# Nanobody variants against a Caulobacteraceae BLUF domain-containing protein

The target is a BLUF domain-containing protein from Caulobacteraceae: MLYRVVFVSEMIGGANNTTQSLAEILGASERNNRRDEIGSAMLFHEGEAAQVIEGARADLDRLMSRLWKDPRHHNIRVLDDRPVMQRRMREPARLCALSDRQAADILRGRRLSDLSSAGLEKLLSCEHVRMAA

The starting nanobody, numbered sequentially along its chain: QVQLVETGGGLVQPGGSLRLSCTASGWLSKYQLMNWVRQAPGKGLEWLSSIRGFDDTITYADSVKGRFTISRDNAKNTLYLQMNSLQPDDTAVYFCARGPTYDPGDPDTYWGQGTQVTVSS

In silico complex, binder last:
Amino acid sequence: MLYRVVFVSEMIGGANNTTQSLAEILGASERNNRRDEIGSAMLFHEGEAAQVIEGARADLDRLMSRLWKDPRHHNIRVLDDRPVMQRRMREPARLCALSDRQAADILRGRRLSDLSSAGLEKLLSCEHVRMAA
Amino acid sequence: QVQLVETGGGLVQPGGSLRLSCTASGWLSKYQLMNWVRQAPGKGLEWLSSIRGFDDTITYADSVKGRFTISRDNAKNTLYLQMNSLQPDDTAVYFCARGPTYDPGDPDTYWGQGTQVTVSS
């Protein structure tokens, strides 16, 4: 049975998340999630991370256990965790980003943790959010 | 979709005890908080206690610490509130809620319909 979990957290290391730190997080997620057939997307904004992860219960539980112990993540808050009928997260570790204009238009001064799980899933579908070149 | 149903409310004398139950009709995540909240007549919502199954985090409001005990049975999808040393000012409708907050306007928080507890001599 396939599950989908939506959560937000605070990133340790402050609001100035470096390219190297993000690359390390994405590299580890790519390897582990590919092995476990976990789909995921994440978005970083102003010191917060929002994530959607999708996969089998046991594999997601192992991932969540690692995240809860990870010193780079703080104050993890699970907004939604439910069974789903169809896979929506097809890549093992997709990074989404907001340009300054996208952040102004979409968030309108709100933090990622201010959005509902439905709002975060929409952002993390990456149809409205592209990586900056 | 999760539906929550509270039971176990009723009339009790001061100093008495009561155990509330909250049964979920859907799957409950161990990563989300479950909460007990009450509303006394003419008053706003008062948060009482929270539990999260993953790391067994339990917290209590100062007003009930030492008298109330929250617990859960994951196999039965049931949340409990054991209430001891009840006093007339504990009279309220008691709600369980699942989610990141206990704000009634939060779309990610699910509420039961409530159970009445009356403490009267």

Every structure and binding outcome described here is computed, and none has been measured.

## 1. W27F

The swap W27F, in CDR1, makes predicted binding far weaker than that of the starting design, which remains the current lead. W27 lies against target residues Y3, R57 and D81. Phenylalanine is also aromatic, but its smaller ring may cover too little of this patch. The variant has no reliable modelled pose, so its own contacts are unknown.

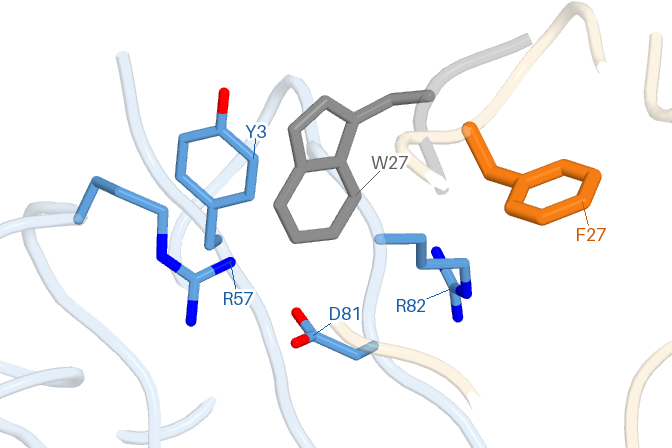
W27F is laid onto the starting pose, with the old side chain gray, the new one orange and target residues Y3, R57, D81 and R82 blue. Throughout, dashed lines are the polar contacts of just the one model drawn; the text goes by what most predictions agree on, which may be fewer bonds.

## 2. W27F/Q32G

Combining two CDR1 swaps, W27F/Q32G scores far below the current lead. Q32 normally touches target V78 and hydrogen-bonds to the target backbone at L79, and glycine has no side chain for either job. The complex cannot be modelled with confidence. Since W27F is very costly alone, the effect of Q32G remains unclear.

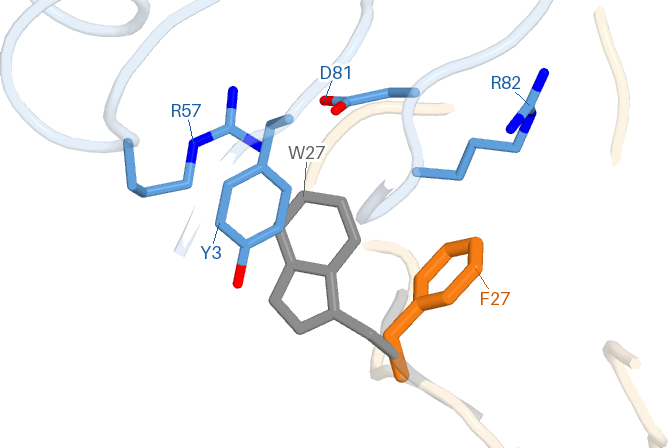
The W27F swap of this design is overlaid on the starting pose beside target Y3, R57, D81 and R82.

## 3. K30R

With K30R in CDR1, computed binding goes down. K30 forms a salt bridge with D61 on a target helix. Arginine keeps the positive charge but spreads it over a flat group at the end of a longer side chain. Reach and shape may therefore matter as well as charge, though there is no dependable pose to confirm this.

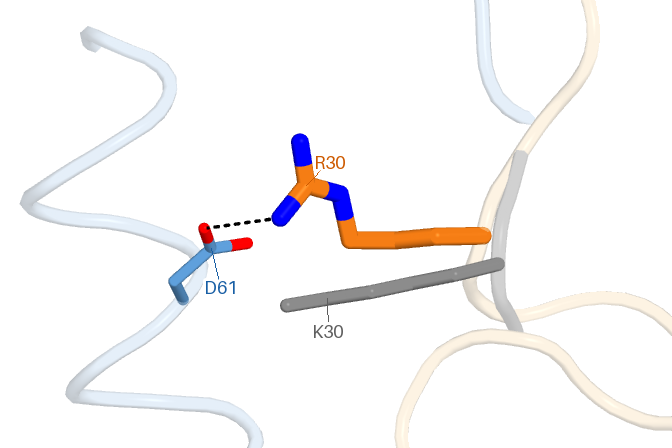
K30R is shown with target D61.

## 4. W27I

Predicted affinity falls with W27I. Short, branched isoleucine cannot offer the broad face that tryptophan presents to target Y3, R57 and D81. Both replacements tried suggest a preference for the large indole ring. This variant's placement is also uncertain, so the contacts do not explain why isoleucine costs less than phenylalanine.

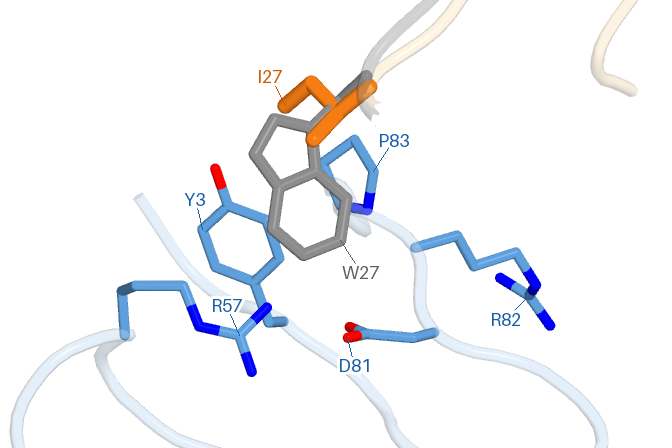
W27I appears among target Y3, R57, D81, R82 and P83.

## 5. Y31K/Q32R

The modelled interaction gets much weaker with Y31K/Q32R in CDR1. In the current lead, Y31 hydrogen-bonds to target D61 and rests against target M64, W68 and V78, while Q32 meets the target strand at V78 and L79. Flexible, positively charged side chains probably suit this largely nonpolar surface poorly. No trustworthy pose emerges, and this design cannot divide the loss between the swaps.

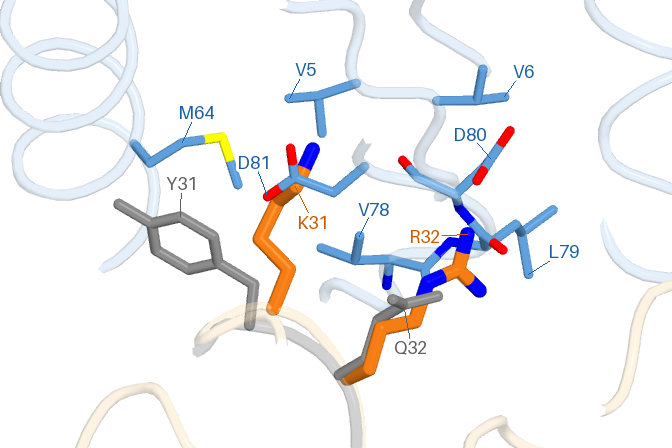
Y31K/Q32R is superimposed on the starting pose near target V5, M64, V78, L79, D80 and D81.

## 6. P100N/D108N

The CDR3 pair P100N/D108N makes predicted binding stronger, and this design becomes the current lead. P100 lay against target L79, whereas N100 contacts target R77 and hydrogen-bonds to the target backbone at V78. D108 touched target S117 and bonded to its side chain and backbone. N108 instead sits against target L79 and S116 and bonds to the backbone of target L115 and S117.

An asparagine amide can both donate and accept hydrogen bonds, which plausibly suits exposed backbone. Neither swap is tested alone, so the gain belongs to the pair.

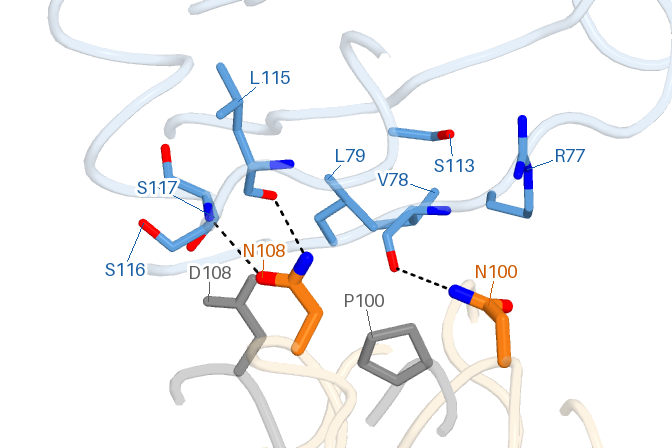
P100N and D108N are shown with target R77, V78, L79, L115, S116 and S117.

## 7. D55P

Predicted affinity rises with D55P in CDR2, and the swap is carried forward. D55 only grazes target W68, but proline settles against it. Binder Y31 also regains a contact with W68 seen in the starting design. A compact nonpolar ring is probably a better partner for the indole than a carboxylate, and proline may steady the loop too.

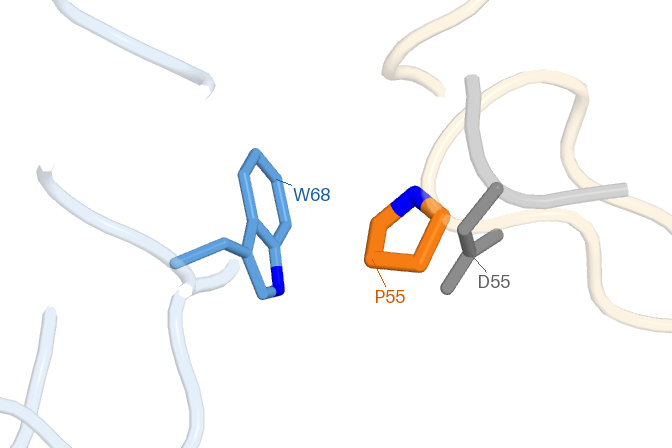
D55P is drawn next to target W68.

## 8. K30Y

Computed binding goes down sharply with K30Y. Tyrosine hydrogen-bonds to target D61, leans on target R57 and bonds through its backbone to target D81, but the salt bridge is gone.

Its neighbours shift as well. Binder W27 leaves target Y3 and D81 and picks up P83, binder S29 loses its hydrogen bond to target D81, and binder Y31 reaches target V5 and R57. The new contacts apparently cannot repay the lost charge pair and the disturbed loop.

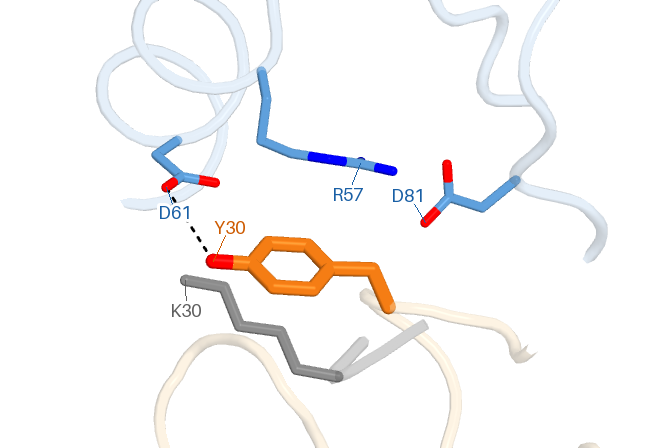
K30Y is shown with target R57, D61 and D81.

## 9. P107T

The design carrying P107T, in CDR3, scores below the current lead. P107 fits against S116 in a target loop, while threonine merely brushes target D114, L115 and S116. Proline's ring may supply both a snug surface and a backbone bend that holds it in place.

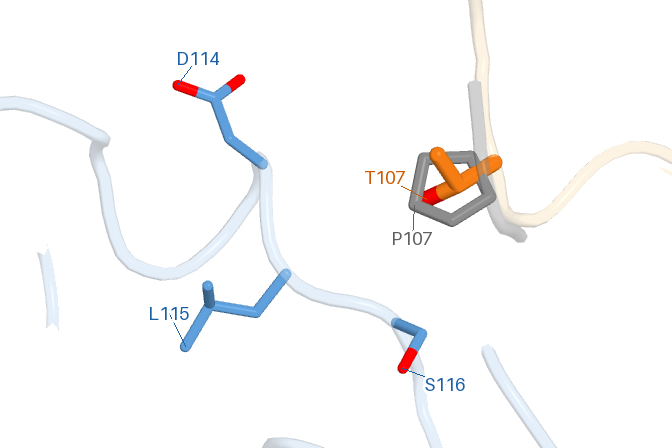
P107T appears beside target D114, L115 and S116.

## 10. N100G

With N100G, the modelled interaction gets weaker. Glycine hardly reaches target R77 and lacks asparagine's hydrogen bond to the target backbone at V78. Other contacts appear: binder Q32 bonds to that backbone, binder D106 forms a salt bridge with target R77, and binder W27 touches target P83. They seem not to offset the missing side chain, and glycine may also loosen CDR3.

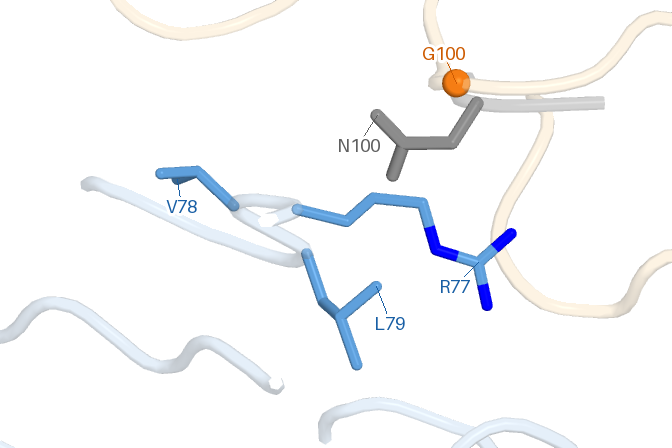
N100G is shown alongside target R77, V78 and L79.

## 11. Q32F

Computed binding goes up with Q32F, giving a new current lead. By this stage Q32 contacts only target V78, whereas phenylalanine spans target V78, D80 and D81. Binder R98 gains a hydrogen bond to the target backbone at L79. Binder Y31 stops pressing against target D61 but keeps its hydrogen bond there. The likely benefit is a flat ring that covers more of the strand.

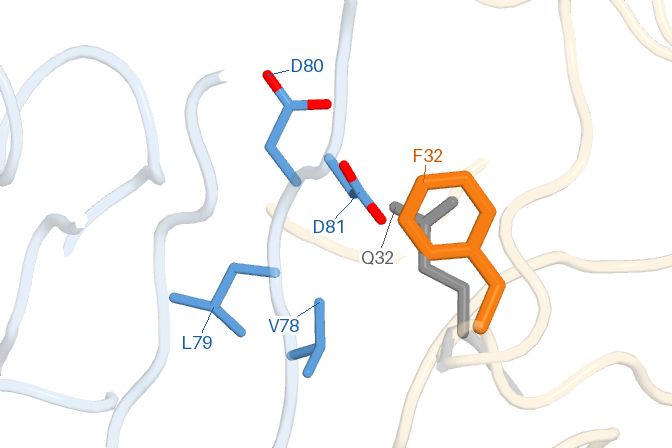
Q32F is drawn with target V78, L79, D80 and D81.

## 12. Y31K

On its own, Y31K makes predicted affinity fall steeply. Tyrosine combines a hydrogen bond to target D61 with a ring lodged against target M64, W68 and V78. Lysine could in principle pair with the aspartate, but is presumably a poor substitute for the ring. No convincing pose is found. As Y31K is so damaging here, it may also explain much of the loss in design 5.

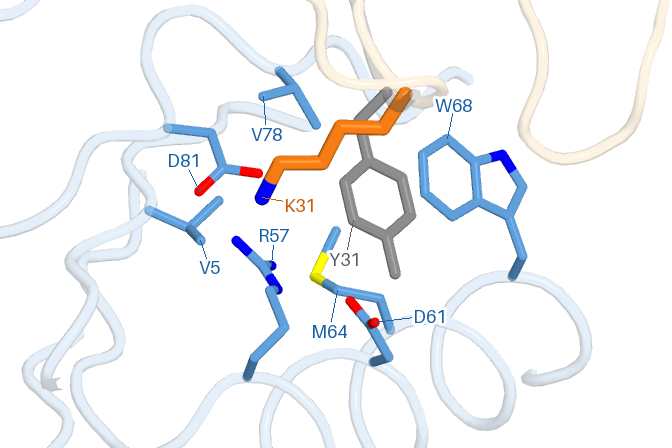
Y31K is laid onto the current lead's pose among target residues including D61, M64, W68 and V78.

## 13. P55F

Predicted binding is weaker with P55F. Phenylalanine keeps the contact with target W68 and extends to target K69. Binder R52 comes against W68, while binder Y31 loses touch with it. Since proline outranks both aspartate and phenylalanine, its compactness or backbone constraint probably matters more than nonpolar area alone.

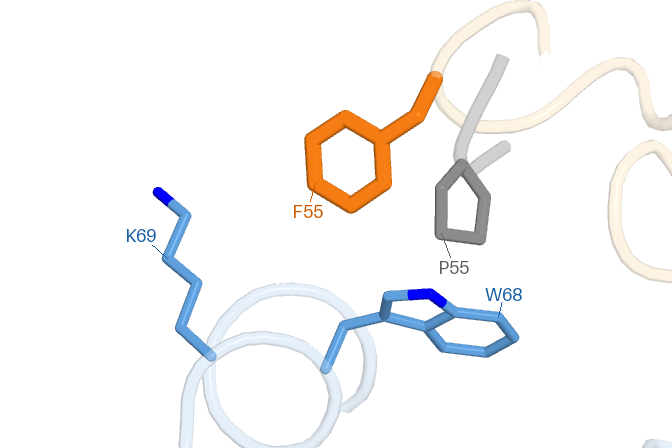
P55F is shown with target W68 and K69.

## 14. S29H

The CDR1 swap S29H scores far below the current lead. Serine tucks against target D81 and hydrogen-bonds to it. Histidine touches target R57 and D81 without that bond, and binder W27 loses contact with those same residues. The larger ring appears to crowd out the tryptophan while giving up a well-placed hydroxyl.

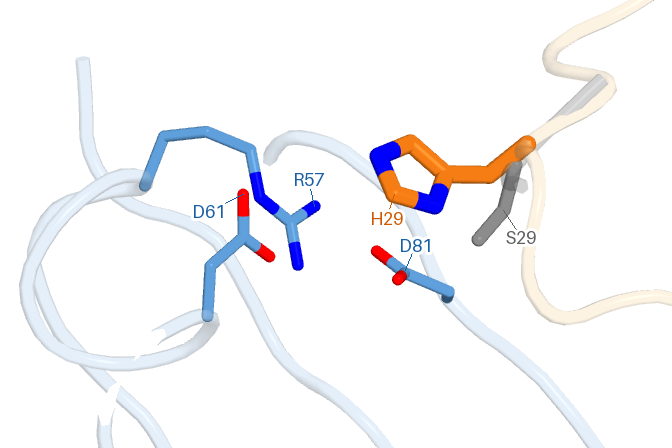
S29H appears with target R57, D61 and D81.

## 15. N100Q/P107N

With N100Q/P107N, the modelled interaction gets far weaker. Q100 rests on target R77, as N100 does in the current lead, where it no longer bonds to target V78. N107 keeps the contact with target S116 and adds a hydrogen bond to the target backbone at D114. These contacts do not explain the loss. Removing proline may relax the loop, but neither swap is isolated.

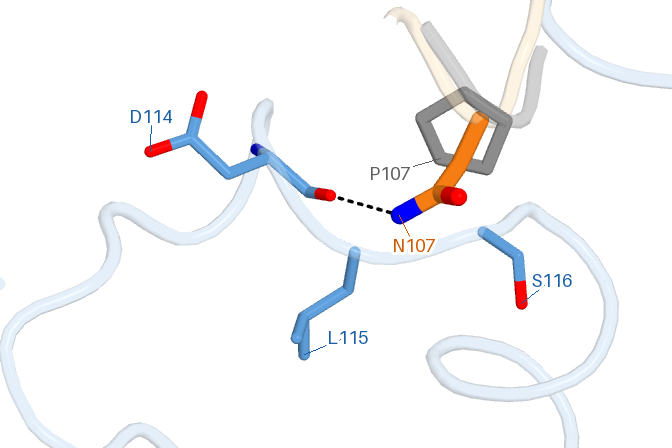
The P107N swap of this design is drawn with target D114, L115 and S116.

## 16. P107G

Computed binding goes down a long way with P107G. Proline's contact with target S116 disappears, and glycine makes no lasting contact of its own. The loss exceeds that with threonine, as might be expected when the most flexible residue replaces the most constrained.

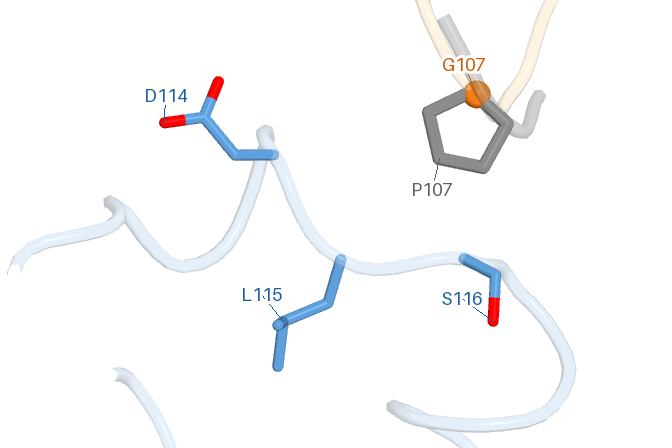
P107G is shown near target D114, L115 and S116.

## The best design and what the predictions favor

Design 11 is the best of the series. It carries Q32F/D55P/P100N/D108N, its interface is modelled with confidence, and its predicted binding is far stronger than that of the starting design.

Its sequence: QVQLVETGGGLVQPGGSLRLSCTASGWLSKYFLMNWVRQAPGKGLEWLSSIRGFPDTITYADSVKGRFTISRDNAKNTLYLQMNSLQPDDTAVYFCARGNTYDPGDPNTYWGQGTQVTVSS

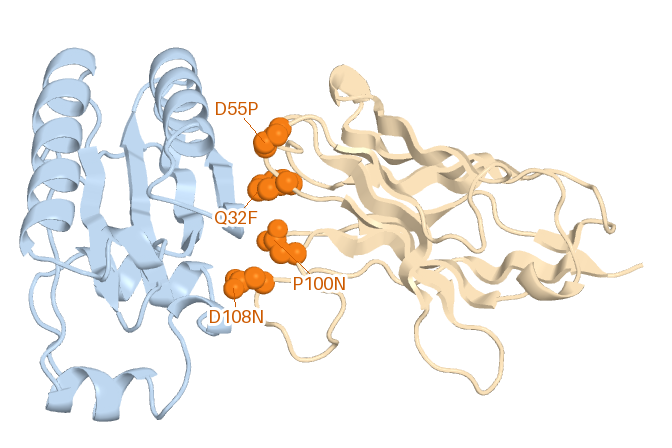
The whole complex is shown with the target pale blue, the binder pale orange and the side chains changed by Q32F/D55P/P100N/D108N as orange spheres.

In CDR1, the predictions favor large aromatics interspersed with closely fitted polar groups. Binder W27 covers target Y3, R57 and D81, the small hydroxyl of binder S29 bonds to target D81, and binder K30 pairs with target D61. Binder Y31 serves both that aspartate and the target's nonpolar patch of M64, W68 and V78, while binder F32 lies along the adjacent strand.

In CDR2, the favored design sets F54 against target S65 and W68, with a compact proline at binder position 55 also meeting W68. In CDR3, it keeps the rigid P107 against target S116 and bonds R98 to the target backbone at L79. Neutral asparagines are favored as a pair at binder positions 100 and 108, the first touching target R77 and the second bonding to the backbone of target L115 and S117.

The predictions argue against shrinking binder W27, putting a bulky ring at position 29, exchanging K30 even for arginine, or trading the ring of Y31 for a positive charge. They also disfavor aspartate or phenylalanine at binder position 55, glycine at 100, and the loss of proline at 107. On this target, added contacts tend not to improve predicted binding when they displace the binder's W27 or Y31.